Recognition of a WYL domain-containing protein by a helical minibinder

The target is a WYL domain-containing protein from Secundilactobacillus, possibly a single domain of it. Its site spans strands, the end of a helix, an acidic turn and a loop bearing adjacent tryptophans. The binder has 84 residues in three helices. All structures and binding effects described here are computed, not measured.

Target sequence: METTNLLATIKDAYHHNWVIELKLKRQTQVTGMVNTYFSDGHFYLTHEGDIEQFSLADLETVKVLSEKWWQTAAES

Starting binder sequence: SVYERNMHVSEALRAARKLVKIIKTTKDPDERARSRELFDNLVDIIFGRGRKEVAEEIEKNPKVRAIFERAEKTIAELYKILQQ

Each design is compared with the parent sequence, the best so far, and its substitutions are carried forward only where stated.

N6Y, in helix 1, is predicted to be neutral. Asn6 grazes target Thr72 and Ala73, whereas tyrosine lies against target Trp70, an aromatic contact that brings no evident advantage here.

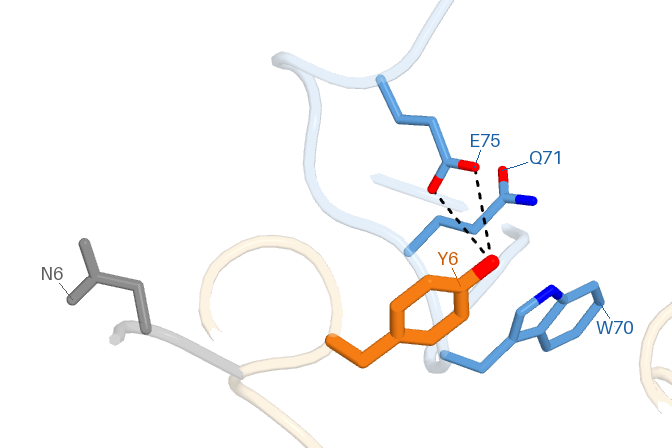
N6Y near target Trp70, Gln71 and Glu75, with the old binder overlaid on the new pose (old side chain gray, new orange, target residues blue). The close-ups each come from a single predicted structure, whose polar contacts are dashed; the text follows the consensus of the predictions, so the two can differ.

E53Q, in helix 2, is expected to help and enters the parent sequence. Glu53 only rests on target Trp70. Glutamine keeps that contact and hydrogen-bonds to the target's Asn17, Trp69 and His16 backbone. An amide can donate hydrogen bonds as well as accept them, which probably suits this polar cluster better than a carboxylate.

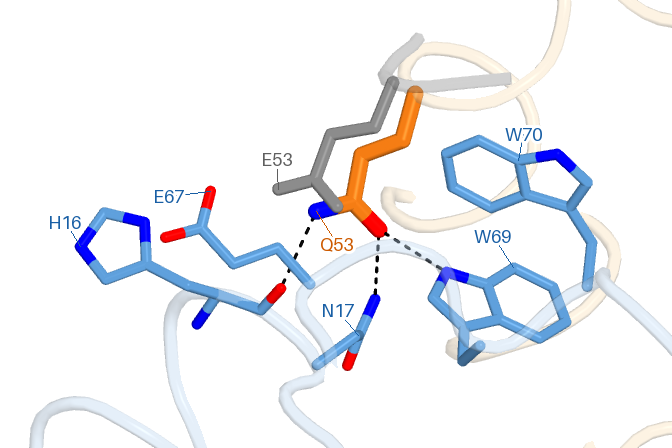
E53Q among target His16, Asn17, Trp69 and Trp70.

With H8V/E11R, predicted binding is weaker. The pose shifts, and position 8 moves from target Val19 to Trp69 and Trp70. Arg11 scarcely reaches target Glu48 and Gly49, where Glu11 had packed and bonded to the Gly49 backbone. Either substitution could be responsible.

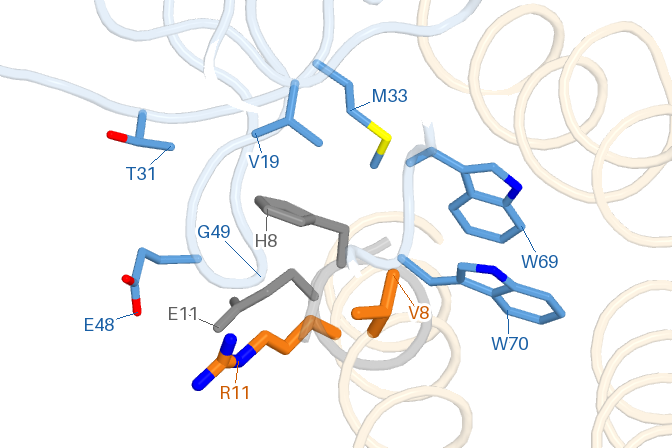
H8V/E11R with target Val19, Glu48, Gly49, Trp69 and Trp70.

A15G/I46A is predicted to be strongly deleterious, and no reliable pose emerges. In the parent sequence, Ala15 sits against target Asp50 and Ile51, while Ile46 brushes target Trp69. Both substitutions remove nonpolar surface, and glycine may also loosen helix 1.

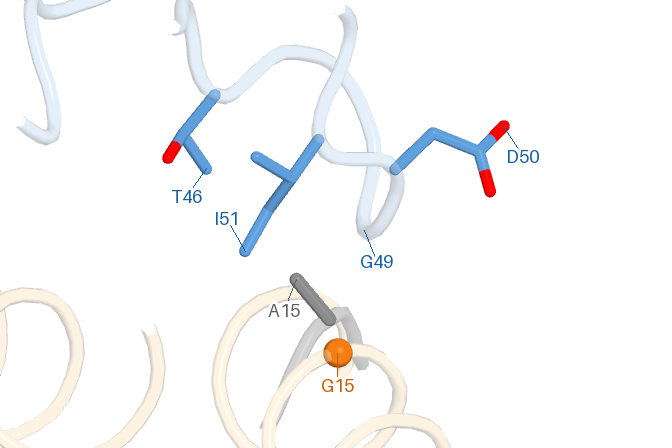
A15G beside target Thr46, Gly49, Asp50 and Ile51.

The predicted effect of L38V is negative. This helix 2 position still meets target Asn35, Tyr44 and Ile51, but binder Leu19 loses contact with Ile51. The shorter, beta-branched valine may support the surrounding packing less well.

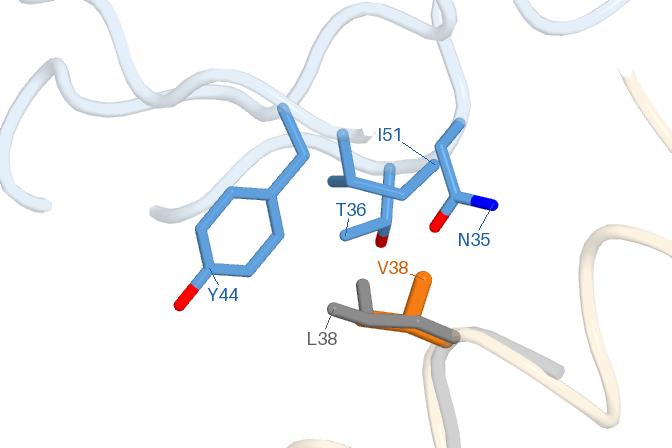
L38V facing target Asn35, Tyr44 and Ile51.

K18L/L42I greatly reduces predicted binding and leaves the binder's placement uncertain. Leucine cannot reproduce the salt bridge from Lys18 to target Asp50 or its hydrogen bond to the Gly49 backbone. Isoleucine may also fit poorly where Leu42 lies on target Thr46 and Ile51, but the effects cannot be separated.

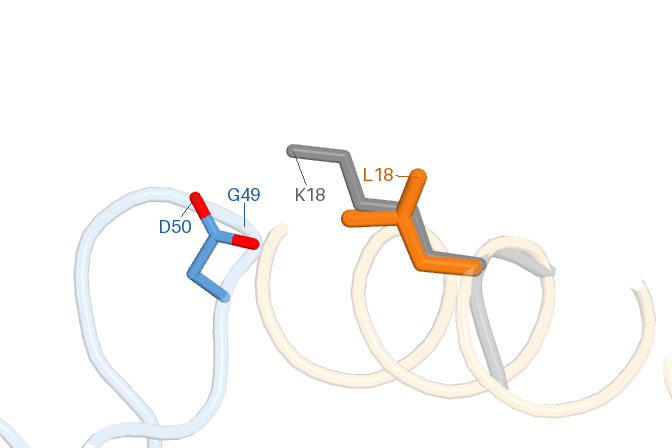
K18L near target Gly49 and Asp50, with the variant overlaid on the earlier pose.

K18R/I45T leaves predicted binding essentially unchanged. Arg18 loses the bond to the target Gly49 backbone but preserves the Asp50 salt bridge, suggesting that charge matters more. At position 45, both isoleucine and threonine merely skim target Asn17, Met33 and Trp69.

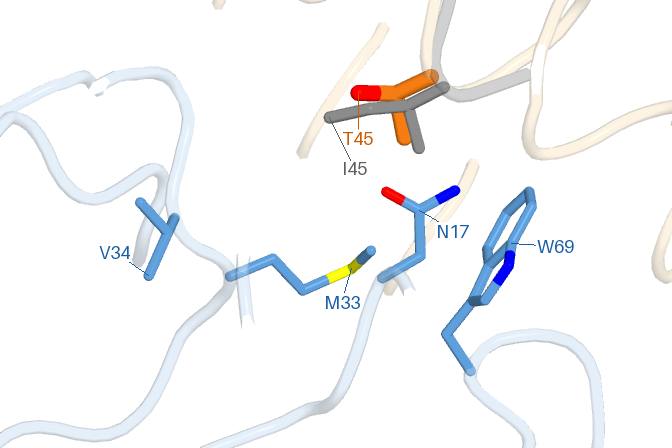
I45T near target Asn17, Met33, Val34 and Trp69.

R34F/R49F is expected to hurt considerably. Phe34 meets target Phe38 and Tyr44 as arginine does. Phe49, however, rests on target Asn17 without arginine's hydrogen bonds to that residue and the Tyr14 backbone, and binder Gln53 loses its bonds to target Asn17 and Trp69. Damage to this polar network is a plausible cause, although neither substitution is tested alone.

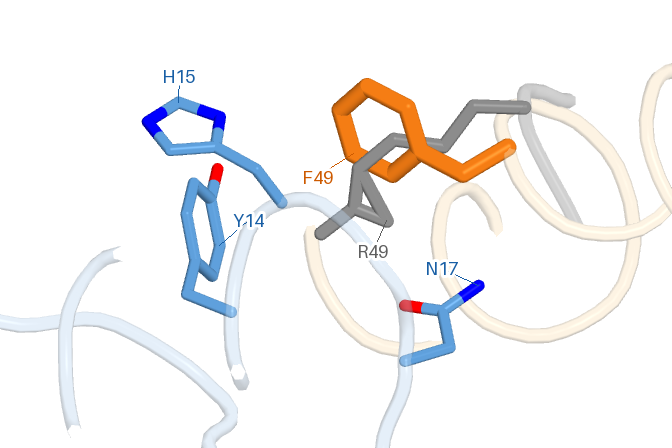
R49F beside target Tyr14, His15 and Asn17.

For L42R, predicted binding is much weaker. Arginine hydrogen-bonds to target Thr46 but gives up leucine's contact with Ile51, and binder Asn41 and Arg49 lose packing too. A long, charged side chain appears ill suited to this largely nonpolar strand surface.

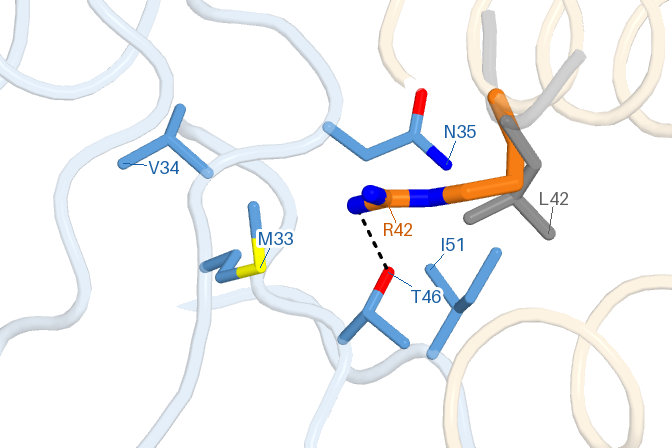
L42R facing target Met33, Asn35, Thr46 and Ile51.

K18T/R34W has a negative predicted effect. Trp34 retains the contacts with target Phe38 and Tyr44. The short, uncharged Thr18 hardly reaches target Gly49 and forms no salt bridge with Asp50, which may explain the decline, though a cost from tryptophan cannot be excluded.

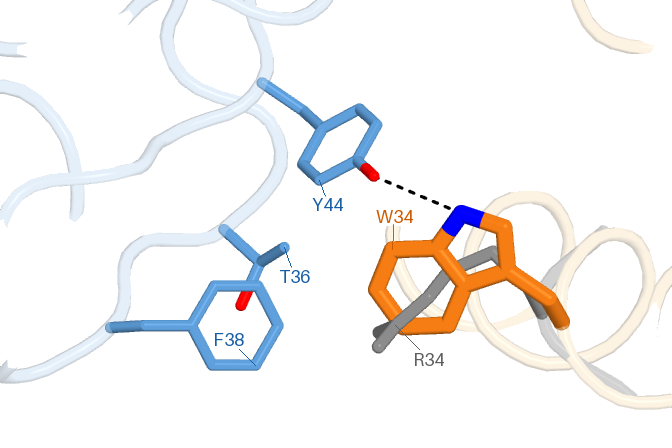
R34W beside target Thr36, Phe38 and Tyr44.

M7Q/Q83A improves predicted binding, and both substitutions are carried forward. Gln7 settles against target Thr72, which methionine only grazes, while position 83 in helix 3 has no lasting target contact in either form. Elsewhere, binder Arg14 bonds to the target Glu48 backbone, and binder Ile45 and Ile46 gain packing on target Asn35 and Met33, respectively. Neither substitution can take sole credit.

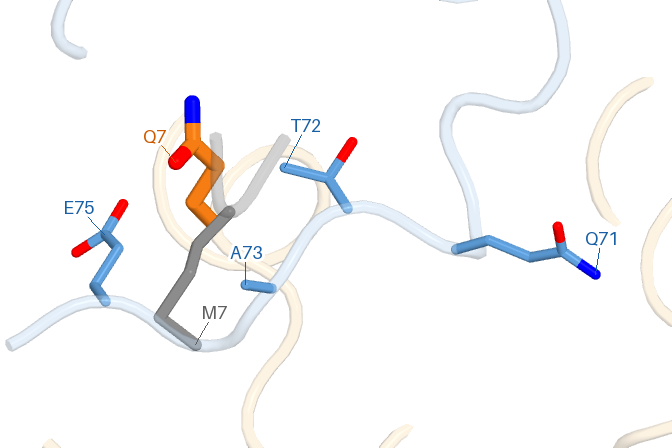
M7Q near target Gln71, Thr72 and Ala73.

R49M is predicted to be highly deleterious. Arg49 hydrogen-bonds to target Asn17 and the backbones of Tyr14 and His15, whereas methionine finds no stable partner. Exposed carbonyls at the end of the target helix seem to need a donor, which neither methionine nor phenylalanine supplies.

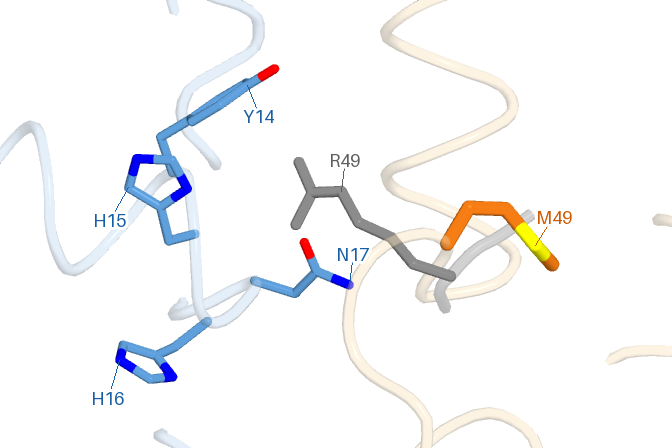
R49M near target Tyr14, His15, His16 and Asn17.

With R5Y/Q7L, predicted binding is reduced. Arg5 only brushes target Ala74, while Tyr5 lies against Trp69 and Trp70. However, Leu7 loses the contact with target Thr72, and binder Asn6 loses its bond to the target Trp70 backbone. The new aromatic packing apparently fails to repay what is displaced.

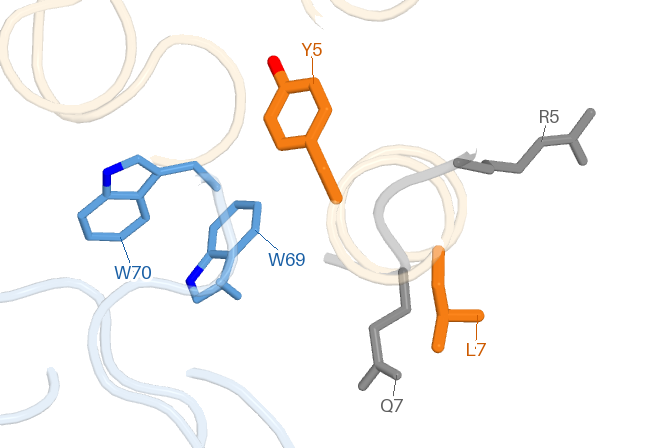
R5Y/Q7L with target Trp69 and Trp70, the old binder overlaid on the new pose.

N6Y/K63E is predicted to be beneficial and gives the new parent sequence. Tyr6 exchanges asparagine's backbone hydrogen bond for packing against target Trp69 and Trp70. Position 63 makes no persistent target contact as lysine or glutamate. Since N6Y alone is neutral in the starting sequence, the gain could reflect K63E, the intervening substitutions or their combination with tyrosine.

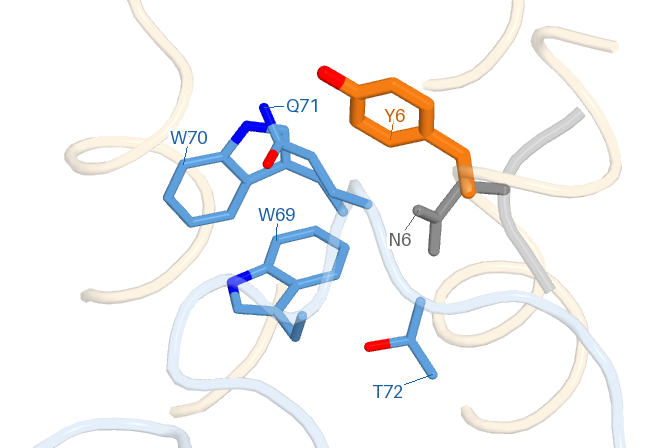
N6Y beside target Trp69, Trp70, Gln71 and Thr72.

R34L/G50W is expected to hurt. Leu34 keeps target Tyr44 but loses Phe38. Trp50 covers target Asn17, Met33 and Trp69, a patch glycine hardly reaches, yet binder Val9, Asn41 and Ile45 lose contacts. The added bulk may disturb the seating of the helices.

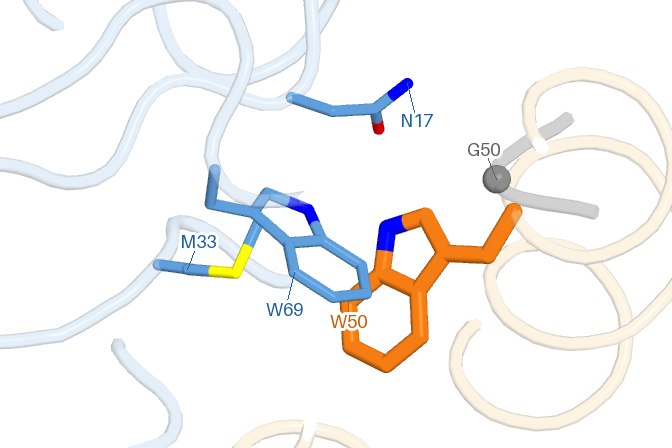
G50W facing target Asn17, Met33 and Trp69.

The predicted effect of N41Y is strongly negative, with no dependable bound arrangement. Asn41 hydrogen-bonds to both the backbone and side chain of target Asn35. Tyrosine probably cannot fit this space or reproduce the pairing of amides.

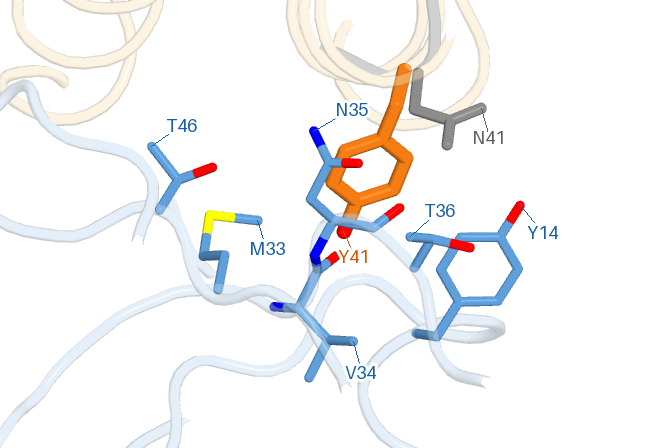
N41Y near target Val34, Asn35 and Thr36, with the variant overlaid on the earlier pose.

G50M weakens predicted binding. Methionine adds packing on target Met33 and Trp69, but binder Ala15 loses its packing on target Ile51, as do binder Leu38 and Asn41 on target Asn35. As with tryptophan, filling this gap seems to cost contacts along the strands.

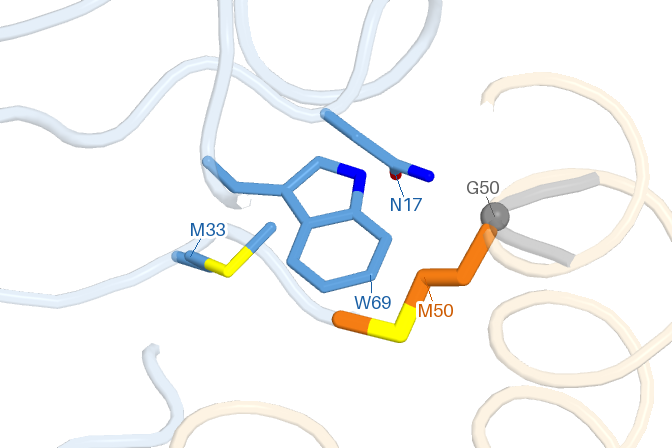
G50M facing target Asn17, Met33 and Trp69.

With R14E, predicted binding is sharply reduced. Both side chains touch target Gly49, so local packing does not explain the result, although binder Tyr6 loses contact with target Trp69. Repulsion from the target's flanking Glu48 and Asp50 is a reasonable inference.

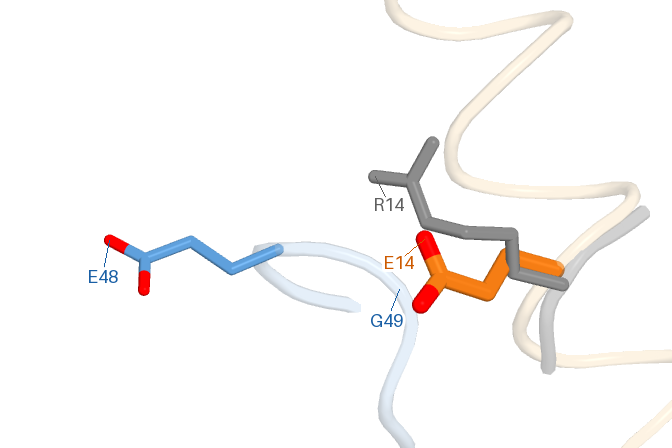
R14E beside target Glu48 and Gly49.

R5M is expected to hurt substantially. Arg5 only skirts the target's tryptophan loop, whereas methionine lies on Trp69 and Trp70, and binder Tyr6 loses both. As with Tyr5, a hydrophobic side chain here appears to compete with position 6 for the loop.

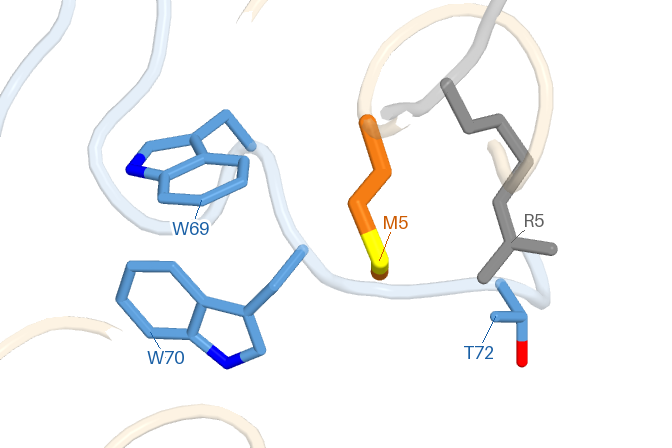
R5M near target Trp69, Trp70 and Thr72.

The best design overall carries N6Y/M7Q/E53Q/K63E/Q83A, and its predicted binding is far stronger than that of the start, with a confidently modelled interface.

Final binder sequence: SVYERYQHVSEALRAARKLVKIIKTTKDPDERARSRELFDNLVDIIFGRGRKQVAEEIEKNPEVRAIFERAEKTIAELYKILAQ

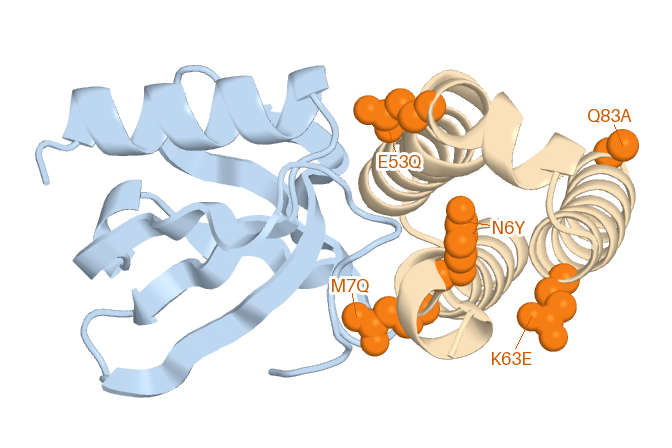
The final complex, with the target pale blue, the binder pale orange and side chains that differ from the start as orange spheres.

The predictions favor a binder whose helix 2 presents well-matched polar groups: Asn41 to target Asn35, and Arg49 and Gln53 to target Asn17 and the backbone just before it. They also favor close nonpolar packing from Ala15, Leu19, Leu38 and Leu42 around target Ile51. Facing the acidic turn, the preferred binder has arginine at 14 and lysine or arginine at 18. Binder Tyr6, His8, Val9, Val54 and Phe68 cover the target tryptophans, and Arg34 lies against target Phe38 and Tyr44.

The changes predicted to be unfavorable include a negative charge at binder position 14, arginine at 42, tyrosine at 41, nonpolar residues at 49, bulk at 50 and hydrophobic residues at 5. On this surface, a new contact often fails to improve predicted binding when it displaces those already in place.